Student: The target is a phosphoglycerate mutase/fructose-2,6-bisphosphatase from Actinomycetota.

Target sequence: MNHNDGLIECDFGDWTGAALAELAVLPQWQEVQHSPSTFRFPNGESFMQMQARMVGALEVLRAAHPGAVVVCFSHADPIKAAMAHAMGTHLDLFQRIMISPGSVSAIGYVQGWPPAVLMVNSTSEPLSGLRAP

Starting antibody Fv: VH: QVQLVQSGAEVKKPGASVKVSCKGSGYNFTYFFMHWVRQAPGQRLEWIGEILPLVRYTKYNQKFKGRVTLTVDISASTAYMELSSLRSEDTAVYYCARQQGLYFRLIWGQGTLVTVSS VL: DVVMTQSPLSLPVTPGEPASISCRSSQSLLTSSGRLYLNWYLQKPGQSPQLLIYGASNRGSGVPDRFSGSGSGTDFTLKISRVEAEDVGVYYCMQALQLPLTFGQGTKVEIK

Here is the predicted structure of the unmutated complex.
């Protein structure tokens, strides 16, 4: 297994490890939810920096392994950002994409064609177990 | 192999503008931040700003705000830095640098000497 | 802006001897994620800067193992275990935590 720091979780800086309830009352929470493309975590990364490095890492892997299936391990926010990019979704809307622990998402690349989003948040869960977040 | 090739040296008079180009090759130009940094004689390296070609997002060092403009031509895989209202203090080597991954890891172009003299 | 302070600013060396360069930041470069946002660059005479160390201690691609980085918080060190003639130039630390990116003054390493 090769380690690639382009694929790692967003550095949430000062917010690392904070409870969701604590974050939800901060004034900056609205920016994180609605305008992530302009947000930088204090002493951390911006969402735009995180998306750029994730998409860039995937592009390098795609170019290095033509015709292959490449399996990458990553985290919810970078995967959401990659899916948003592949679908042409603005980064401000990336939170609309659900990525569950242990799920699989896939992008197909064919020369001369746009990227194809093949799978988003695939799990072994039955449909009866689906719930709104 | 990633390469950044910058335009040649320039001599300008005070009050003029300069536009330095940086052509990237060996990678997909669109997806990676391009940074600009300068080094005046005997001075520290100074970060000027960044641009992400994908969405033309820019951020500038406040020191240069109002005088610097970063642009890209994606079809030419080329980034540009334009600095206006030049002063003698702007004499420096100007570098483009491509960011890779986390930590703002930079791969640098060869530099462009801009000399401002009357 | 984060202020970066290097010492010494001039470091004459004898080939084969160790060398050490210190870098201090005006605020911690350690994030709550455990990452250290400190990089080292070498600018050889007549060349552009080249990455030596990123994340305080990780060597860049192709960098010889005689170069090592250490430190945490606000205090960082670059070491050269055995200086070679090709190691002359100006060494810069750079903080990579906040924009603007900021650099130390540089440490000029030269042969005695």
């Amino acid at each position: 297994m090769n380690h690639n720091d382009g694929l790692i979780e967003c550095d949430f800086g000062d917010w690392t490890g904070a409870a969701l309830a604590e974050l939800a009352v901060l004034p900056q929470w609205q920016e994180v939810q609605h305008s992530p493309s302009t947000f930088r975590f204090p002493n951390g990364e911006s969402f735009m920096q995180m998306q750029a490095r994730m998409v860039g890492a995937l592009e390098v892997l795609r170019a290095a392994h033509p015709g292959a299936v490449v399996v990458c391990f990553s985290h919810a926010d970078p995967i959401k950002a990659a899916m948003a990019h592949a679908m042409g979704t603005h980064l401000d809307l990336f939170q609309r994409i659900m990525i569950s622990p242990g799920s699989v998402s896939a992008i197909g690349y064919v020369q001369g064609w746009p990227p194809a989003v093949l799978m988003v948040n695939s799990t072994s869960e039955p449909l009866s177990g689906l719930r709104a977040p | 192999q990633v390469q950044l090739v910058q335009s040649g040296a320039e001599v300008k008079k005070p009050g003029a503008s300069v536009k330095v180009s940086c052509k990237g090759s060996g990678y997909n130009f669109t997806y990676f931040f391009m940074h600009w940094v300068r080094q005046a004689p005997g001075q520290r390296l100074e970060w000027i700003g960044e641009i992400l070609p994908l969405v033309r997002y820019t951020k500038y060092n406040q020191k240069f705000k109002g005088r610097v403009t970063l642009t890209v031509d994606i079809s030419a895989s080329t980034a540009y830095m334009e600095l206006s209202s030049l002063r003698s203090e702007d004499t420096a080597v100007y570098y483009c640098a491509r960011q890779q991954g986390l930590y703002f890891r930079l791969i640098w172009g060869q530099g462009t000497l801009v000399t401002v003299s009357s | 802006d984060v202020v970066m302070t290097q010492s010494p600013l001039s470091l004459p060396v004898t080939p084969g001897e160790p060398a050490s360069i210190s870098c201090r930041s005006s605020q911690s470069l350690l994030t709550s994620s455990g990452r250290l946002y400190l990089n080292w660059y070498l600018q050889k005479p007549g060349q552009s800067p080249q990455l030596l160390i990123y994340g305080a201690s990780n060597r860049g691609s192709g960098v010889p193992d005689r170069f090592s980085g250490s430190g945490s918080g606000t205090d960082f060190t670059l070491k050269i275990s055995r200086v070679e003639a090709e190691d002359v130039g100006v060494y810069y630390c750079m903080q990579a935590l906040q924009l603007p990116l900021t650099f130390g003054q540089g440490t000029k390493v030269e042969i005695k």

All structures and outcomes here are computed predictions, with no binding measured.

What does H:Y31R do to affinity for the target?

Tutor: It sharply reduces predicted affinity. H: and L: mark the binder's heavy and light chains, each numbered sequentially, and unprefixed residues are the target's. H:Tyr31, in CDR-H1, rests against the helical residues Val55, Glu59 and His85. With arginine, no reliable pose emerges. Arginine could in principle pair with Glu59, but this patch seems to prefer a broad ring. The starting design remains our template, the best so far.

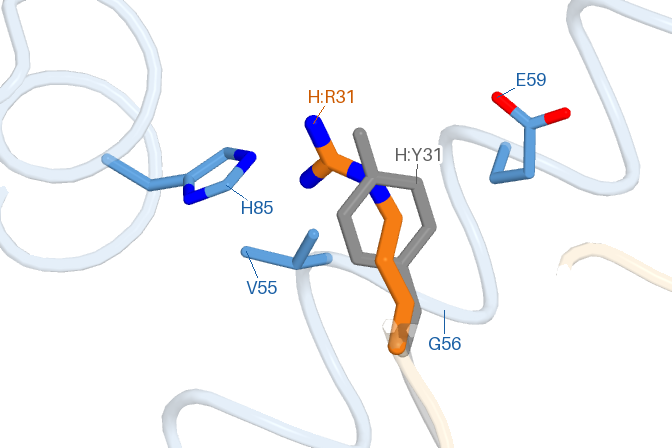
H:Y31R laid onto the template's pose near Val55, Gly56, Glu59 and His85, with the old side chain gray, the new one orange and target residues blue. These views use one predicted model apiece and draw its polar contacts as dashes; a bond that most other predictions lack is treated as absent in the text.

Student: Is the mutant combining H:F32H, L:R35V and L:Y37K worse at binding than the template?

Tutor: Yes, it is predicted to be far worse. In the template, H:Phe32 lies against Gly56, while in CDR-L1, L:Arg35 touches Ile8 and L:Tyr37 both touches and hydrogen-bonds to Asp11. The mutant cannot be placed with confidence, and the blame cannot be divided among its swaps.

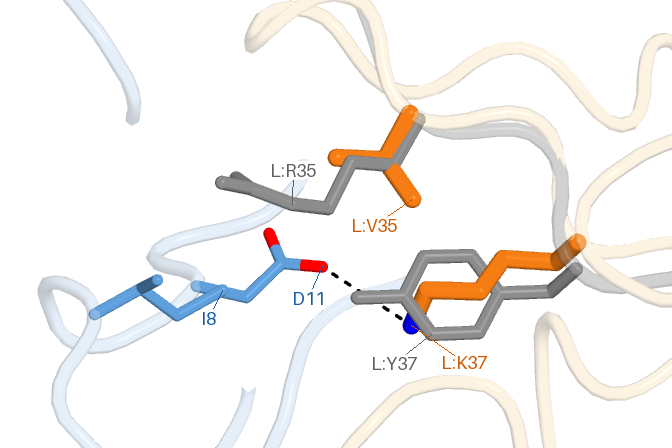
L:R35V and L:Y37K beside Ile8 and Asp11.

Student: Is H:F32S alone harmful or helpful to the complex?

Tutor: Very harmful, according to the prediction. Gly56 has no side chain, so it leaves a flat spot on the helix for the phenylalanine ring to cover. Serine is probably too small and polar to do that, and the mutant has no convincing pose.

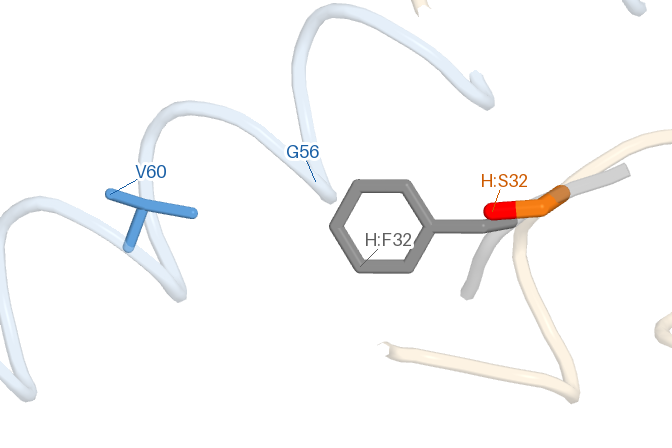
H:F32S with Gly56 and Val60.

Student: Claim: H:R105I makes a better binder than the template. Agree or disagree?

Tutor: Disagree; it is expected to bind worse. H:Arg105, in CDR-H3, forms a salt bridge with Asp5, whereas isoleucine makes no lasting contact with the target. Losing the charge pair is the likely cost.

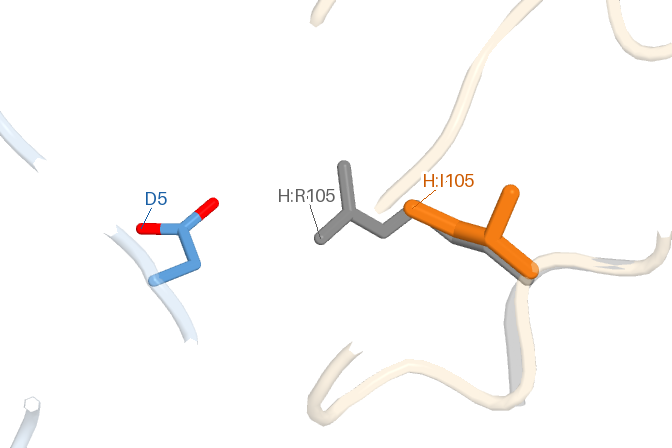
H:R105I near Asp5.

Student: Does H:N28K lose or gain affinity relative to the template?

Tutor: It gains predicted affinity and becomes the new template. Both asparagine and lysine at this CDR-H1 position lean on Glu59. A positive charge near that acid plausibly helps, although no salt bridge appears. Elsewhere, H:Leu54 loses its packing against His85.

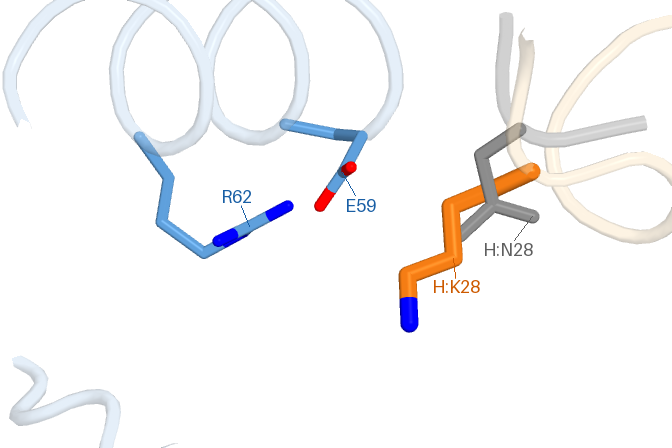
H:N28K with Glu59 and Arg62.

Student: Could H:Y31F, H:L102I and L:T31S together boost binding?

Tutor: No, they are predicted to reduce it. H:Phe31 keeps the tyrosine's partners. In CDR-H3, H:Leu102 sits among Asp5, Ile8, Glu45 and Arg53, and isoleucine drops Asp5 from that set. L:Ser31 keeps threonine's hydrogen bond to Asp11 but loses its packing there. Small losses of fit may add up, though no swap is tested alone.

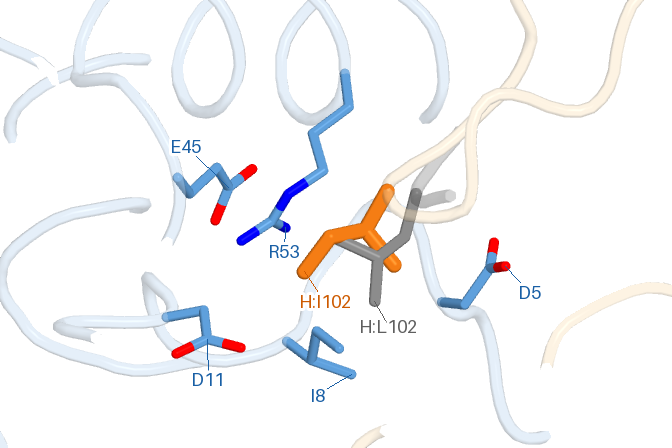
H:L102I among Asp5, Ile8, Asp11, Glu45 and Arg53.

Student: What does H:Q99Y do to affinity?

Tutor: It greatly reduces the computed affinity. H:Gln99, in CDR-H3, hydrogen-bonds to Gln49, a helical residue also contacted by H:Glu50, H:Phe33 and H:Phe104. With tyrosine the pose becomes uncertain, perhaps because a rigid ring cannot fit where the slimmer amide does.

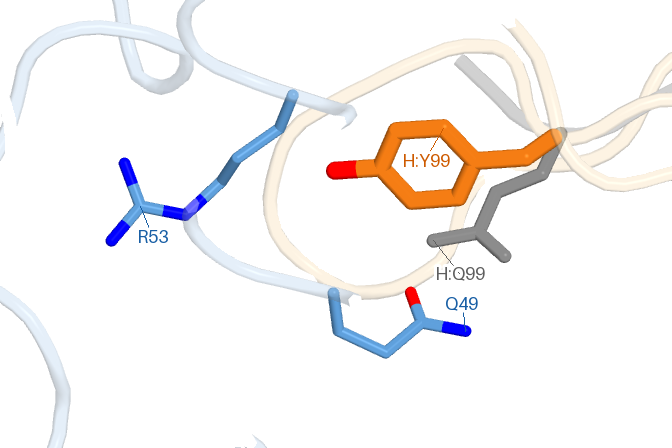
H:Q99Y laid onto the template's pose, with Gln49 and Arg53.

Student: Is the L:R35H mutant worse at binding than the template?

Tutor: No, it is predicted to be about equivalent, and the template stays. In the current template, L:Arg35 touches Ile8 and Asp11, hydrogen-bonds to the Glu9 backbone and forms salt bridges with Asp11 and Glu45, but it also sits near the like-charged Arg53. Histidine keeps only packing against Asp11. Meanwhile H:Phe32 reaches Val60, and Asp5 gains a contact with H:Tyr103 and a hydrogen bond to the H:Leu102 backbone. Those additions, with less repulsion, may offset the losses.

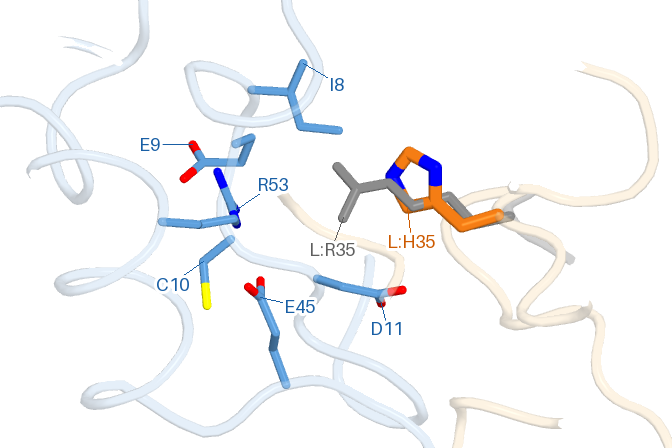
L:R35H with Ile8, Glu9, Cys10, Asp11, Glu45 and Arg53.

Student: Is H:G101Q harmful or helpful?

Tutor: Neither; it is roughly neutral in the prediction and is not kept. This CDR-H3 glycine only grazes Asp5 and Arg53. Glutamine also brushes Asn4, Gly6 and Ala57 without settling against anything, and H:Leu102 loses touch with Glu45. There seems to be room here, but little for glutamine to hold.

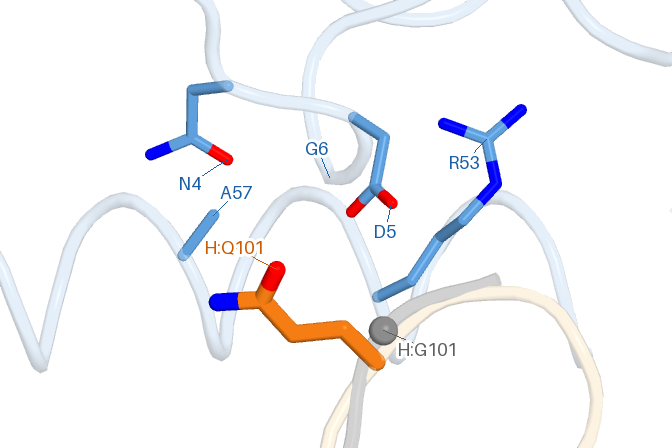
H:G101Q near Asn4, Asp5, Gly6, Arg53 and Ala57.

Student: Claim: H:L102N binds better than the template. Agree or disagree?

Tutor: Disagree; its modelled binding is far worse. Leucine nestles among Asp5, Ile8, Glu45 and Arg53, while asparagine yields no trustworthy pose. Most of those neighbors are charged, but their carbon stems, together with Ile8, probably form a surface that suits a hydrophobic side chain.

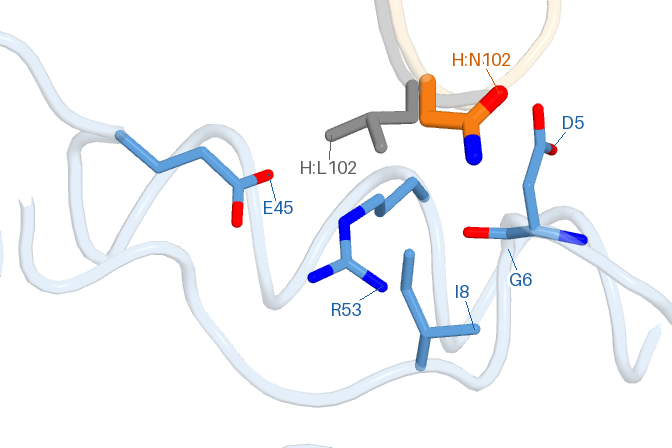
H:L102N laid onto the template's pose, with Asp5, Gly6, Ile8, Glu45 and Arg53.

Student: Does L:L99Y lose or gain affinity?

Tutor: It is predicted to gain, and it joins H:N28K in the template. Leucine at this CDR-L3 position hardly reaches Arg40. Tyrosine lies against that loop residue and hydrogen-bonds to Gln49, so its longer reach and polar tip probably explain the gain. The L:Leu97 backbone also picks up a hydrogen bond to Arg40, while H:Leu102 lets go of Glu45.

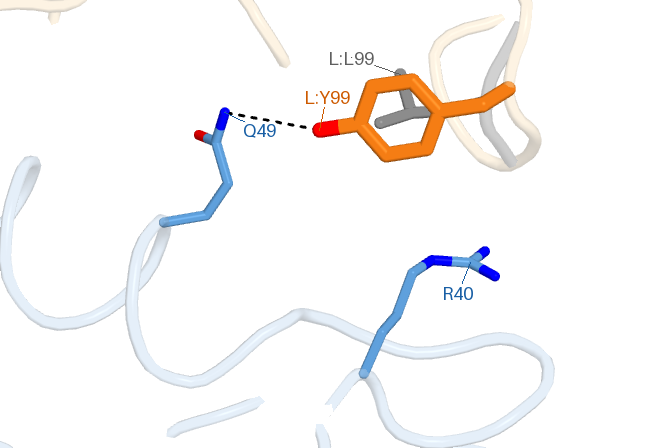
L:L99Y with Arg40 and Gln49.

Student: Could H:L54D, H:Q100F and L:S32A together boost binding?

Tutor: Yes, they are expected to, and all three enter the template. In CDR-H2, H:Leu54 only skims His85, whereas aspartate hydrogen-bonds to it. Neither H:Gln100 nor H:Phe100 holds a steady target contact, and L:Ala32 grazes Gly13 and Thr16 just as serine does. The new hydrogen bond is a plausible contributor, but no mutant isolates it.

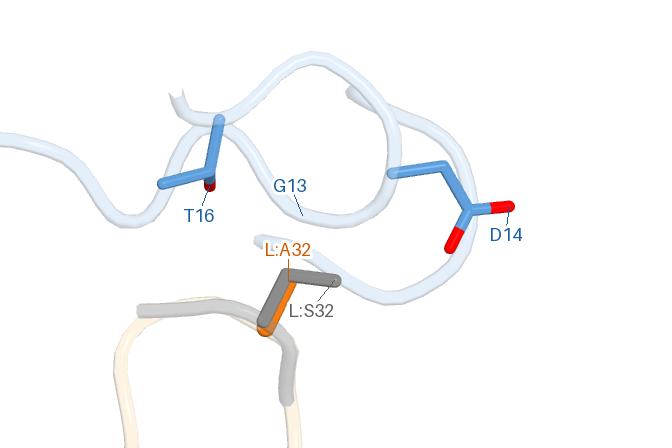
L:S32A near Gly13, Asp14 and Thr16.

Student: What does H:L102K do to affinity?

Tutor: It lowers predicted affinity steeply. Leucine's contacts with Asp5, Ile8 and Arg53 disappear as the binder takes a different pose, in which lysine touches Asp14 and Trp15 and hydrogen-bonds to the Thr16 backbone. As with asparagine, the original site seems to reject a polar end, and Arg53 may also repel the charge.

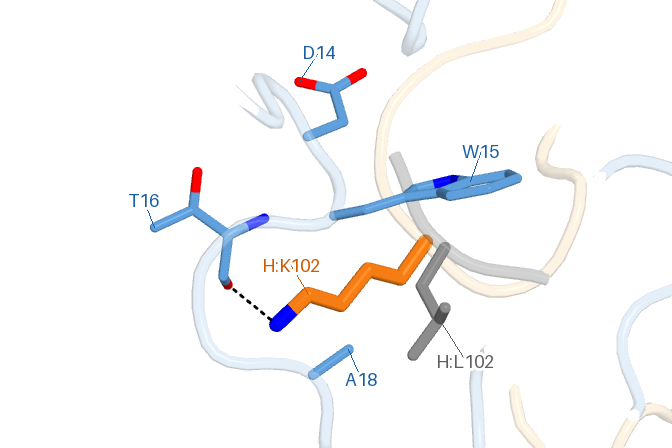
H:L102K with Asp14, Trp15, Thr16 and Ala18, the template laid onto the mutant's pose.

Student: Is the mutant with H:F32H, H:R105N and L:T31Y worse at binding than the template?

Tutor: Yes, much worse by prediction, and its pose changes. H:His32 meets Asn43 instead of Gly56, H:Asn105 has nothing to replace the Asp5 salt bridge, and L:Tyr31 touches Val25 instead of bonding to Asp11. Earlier single swaps make both heavy-chain positions suspects, but any of the three could contribute.

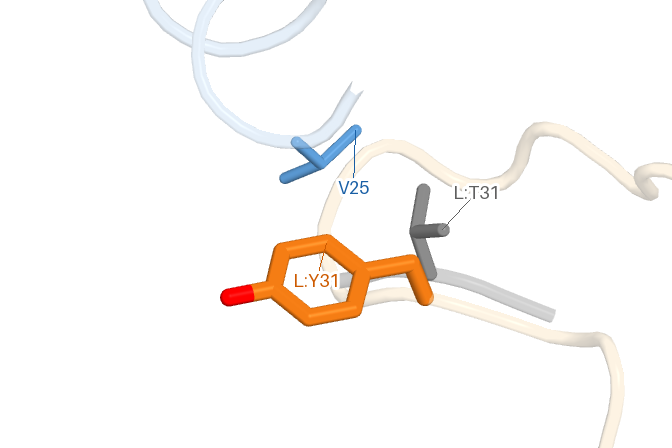
L:T31Y with Val25, the template laid onto the mutant's pose.

Student: Are H:L52D, H:Y57N and H:R105E together harmful or helpful?

Tutor: They are predicted to be severely harmful. In CDR-H2, H:Leu52 and H:Tyr57 press against Met48, while H:Arg105 pairs with Asp5. The mutant has no dependable pose. Smaller polar residues probably cover methionine poorly, and glutamate would face another acid, though these effects cannot be separated.

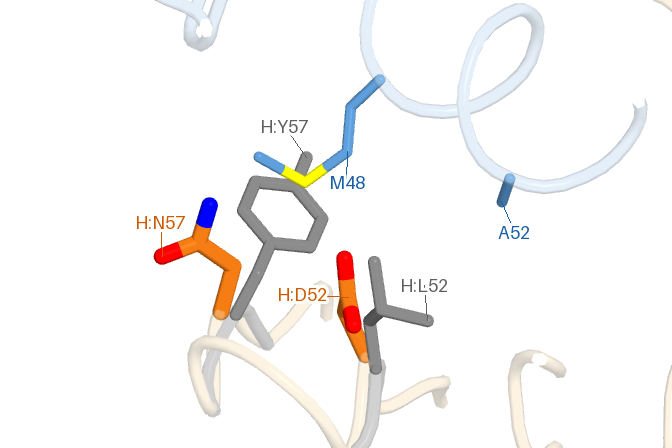
H:L52D and H:Y57N laid onto the template's pose, with Met48 and Ala52.

Student: Which design is best overall?

Tutor: The one carrying H:N28K, H:L54D, H:Q100F, L:S32A and L:L99Y. It is predicted to bind far better than the start, with a confidently modelled interface.

Final sequence: VH: QVQLVQSGAEVKKPGASVKVSCKGSGYKFTYFFMHWVRQAPGQRLEWIGEILPDVRYTKYNQKFKGRVTLTVDISASTAYMELSSLRSEDTAVYYCARQFGLYFRLIWGQGTLVTVSS VL: DVVMTQSPLSLPVTPGEPASISCRSSQSLLTASGRLYLNWYLQKPGQSPQLLIYGASNRGSGVPDRFSGSGSGTDFTLKISRVEAEDVGVYYCMQALQYPLTFGQGTKVEIK

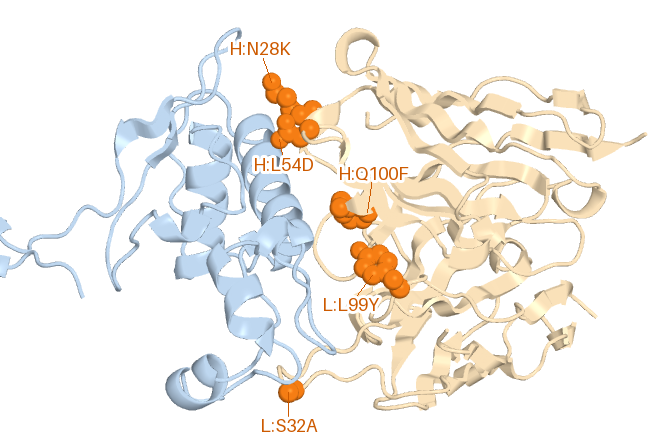
The whole final complex, with the target pale blue, the binder pale orange and side chains that differ from the start as orange spheres.

Student: What does this target want from a binder?

Tutor: Along the helices, the predictions favor rings at H:Tyr31 and H:Phe32 over Val55 and Gly56, and hydrophobic cover for Met48 from residues such as H:Leu52 and H:Tyr57. They favor H:Leu102 against Ile8 and Arg53, a positive H:Arg105 for Asp5, and the slim amide of H:Gln99 for Gln49. L:Thr31 and L:Tyr37 supply hydrogen bonds to Asp11, though neither is tested alone.

Predicted gains come with H:Lys28 beside Glu59, L:Tyr99 spanning Arg40 and Gln49, and possibly H:Asp54 at His85. H:Gly101 and L:Arg35 each tolerate the single swap tried. The predictions argue against trading the CDR-H1 rings for small or charged residues, putting a ring in place of H:Gln99, removing the charge that faces Asp5, or making H:Leu102 polar just because its neighbors are charged.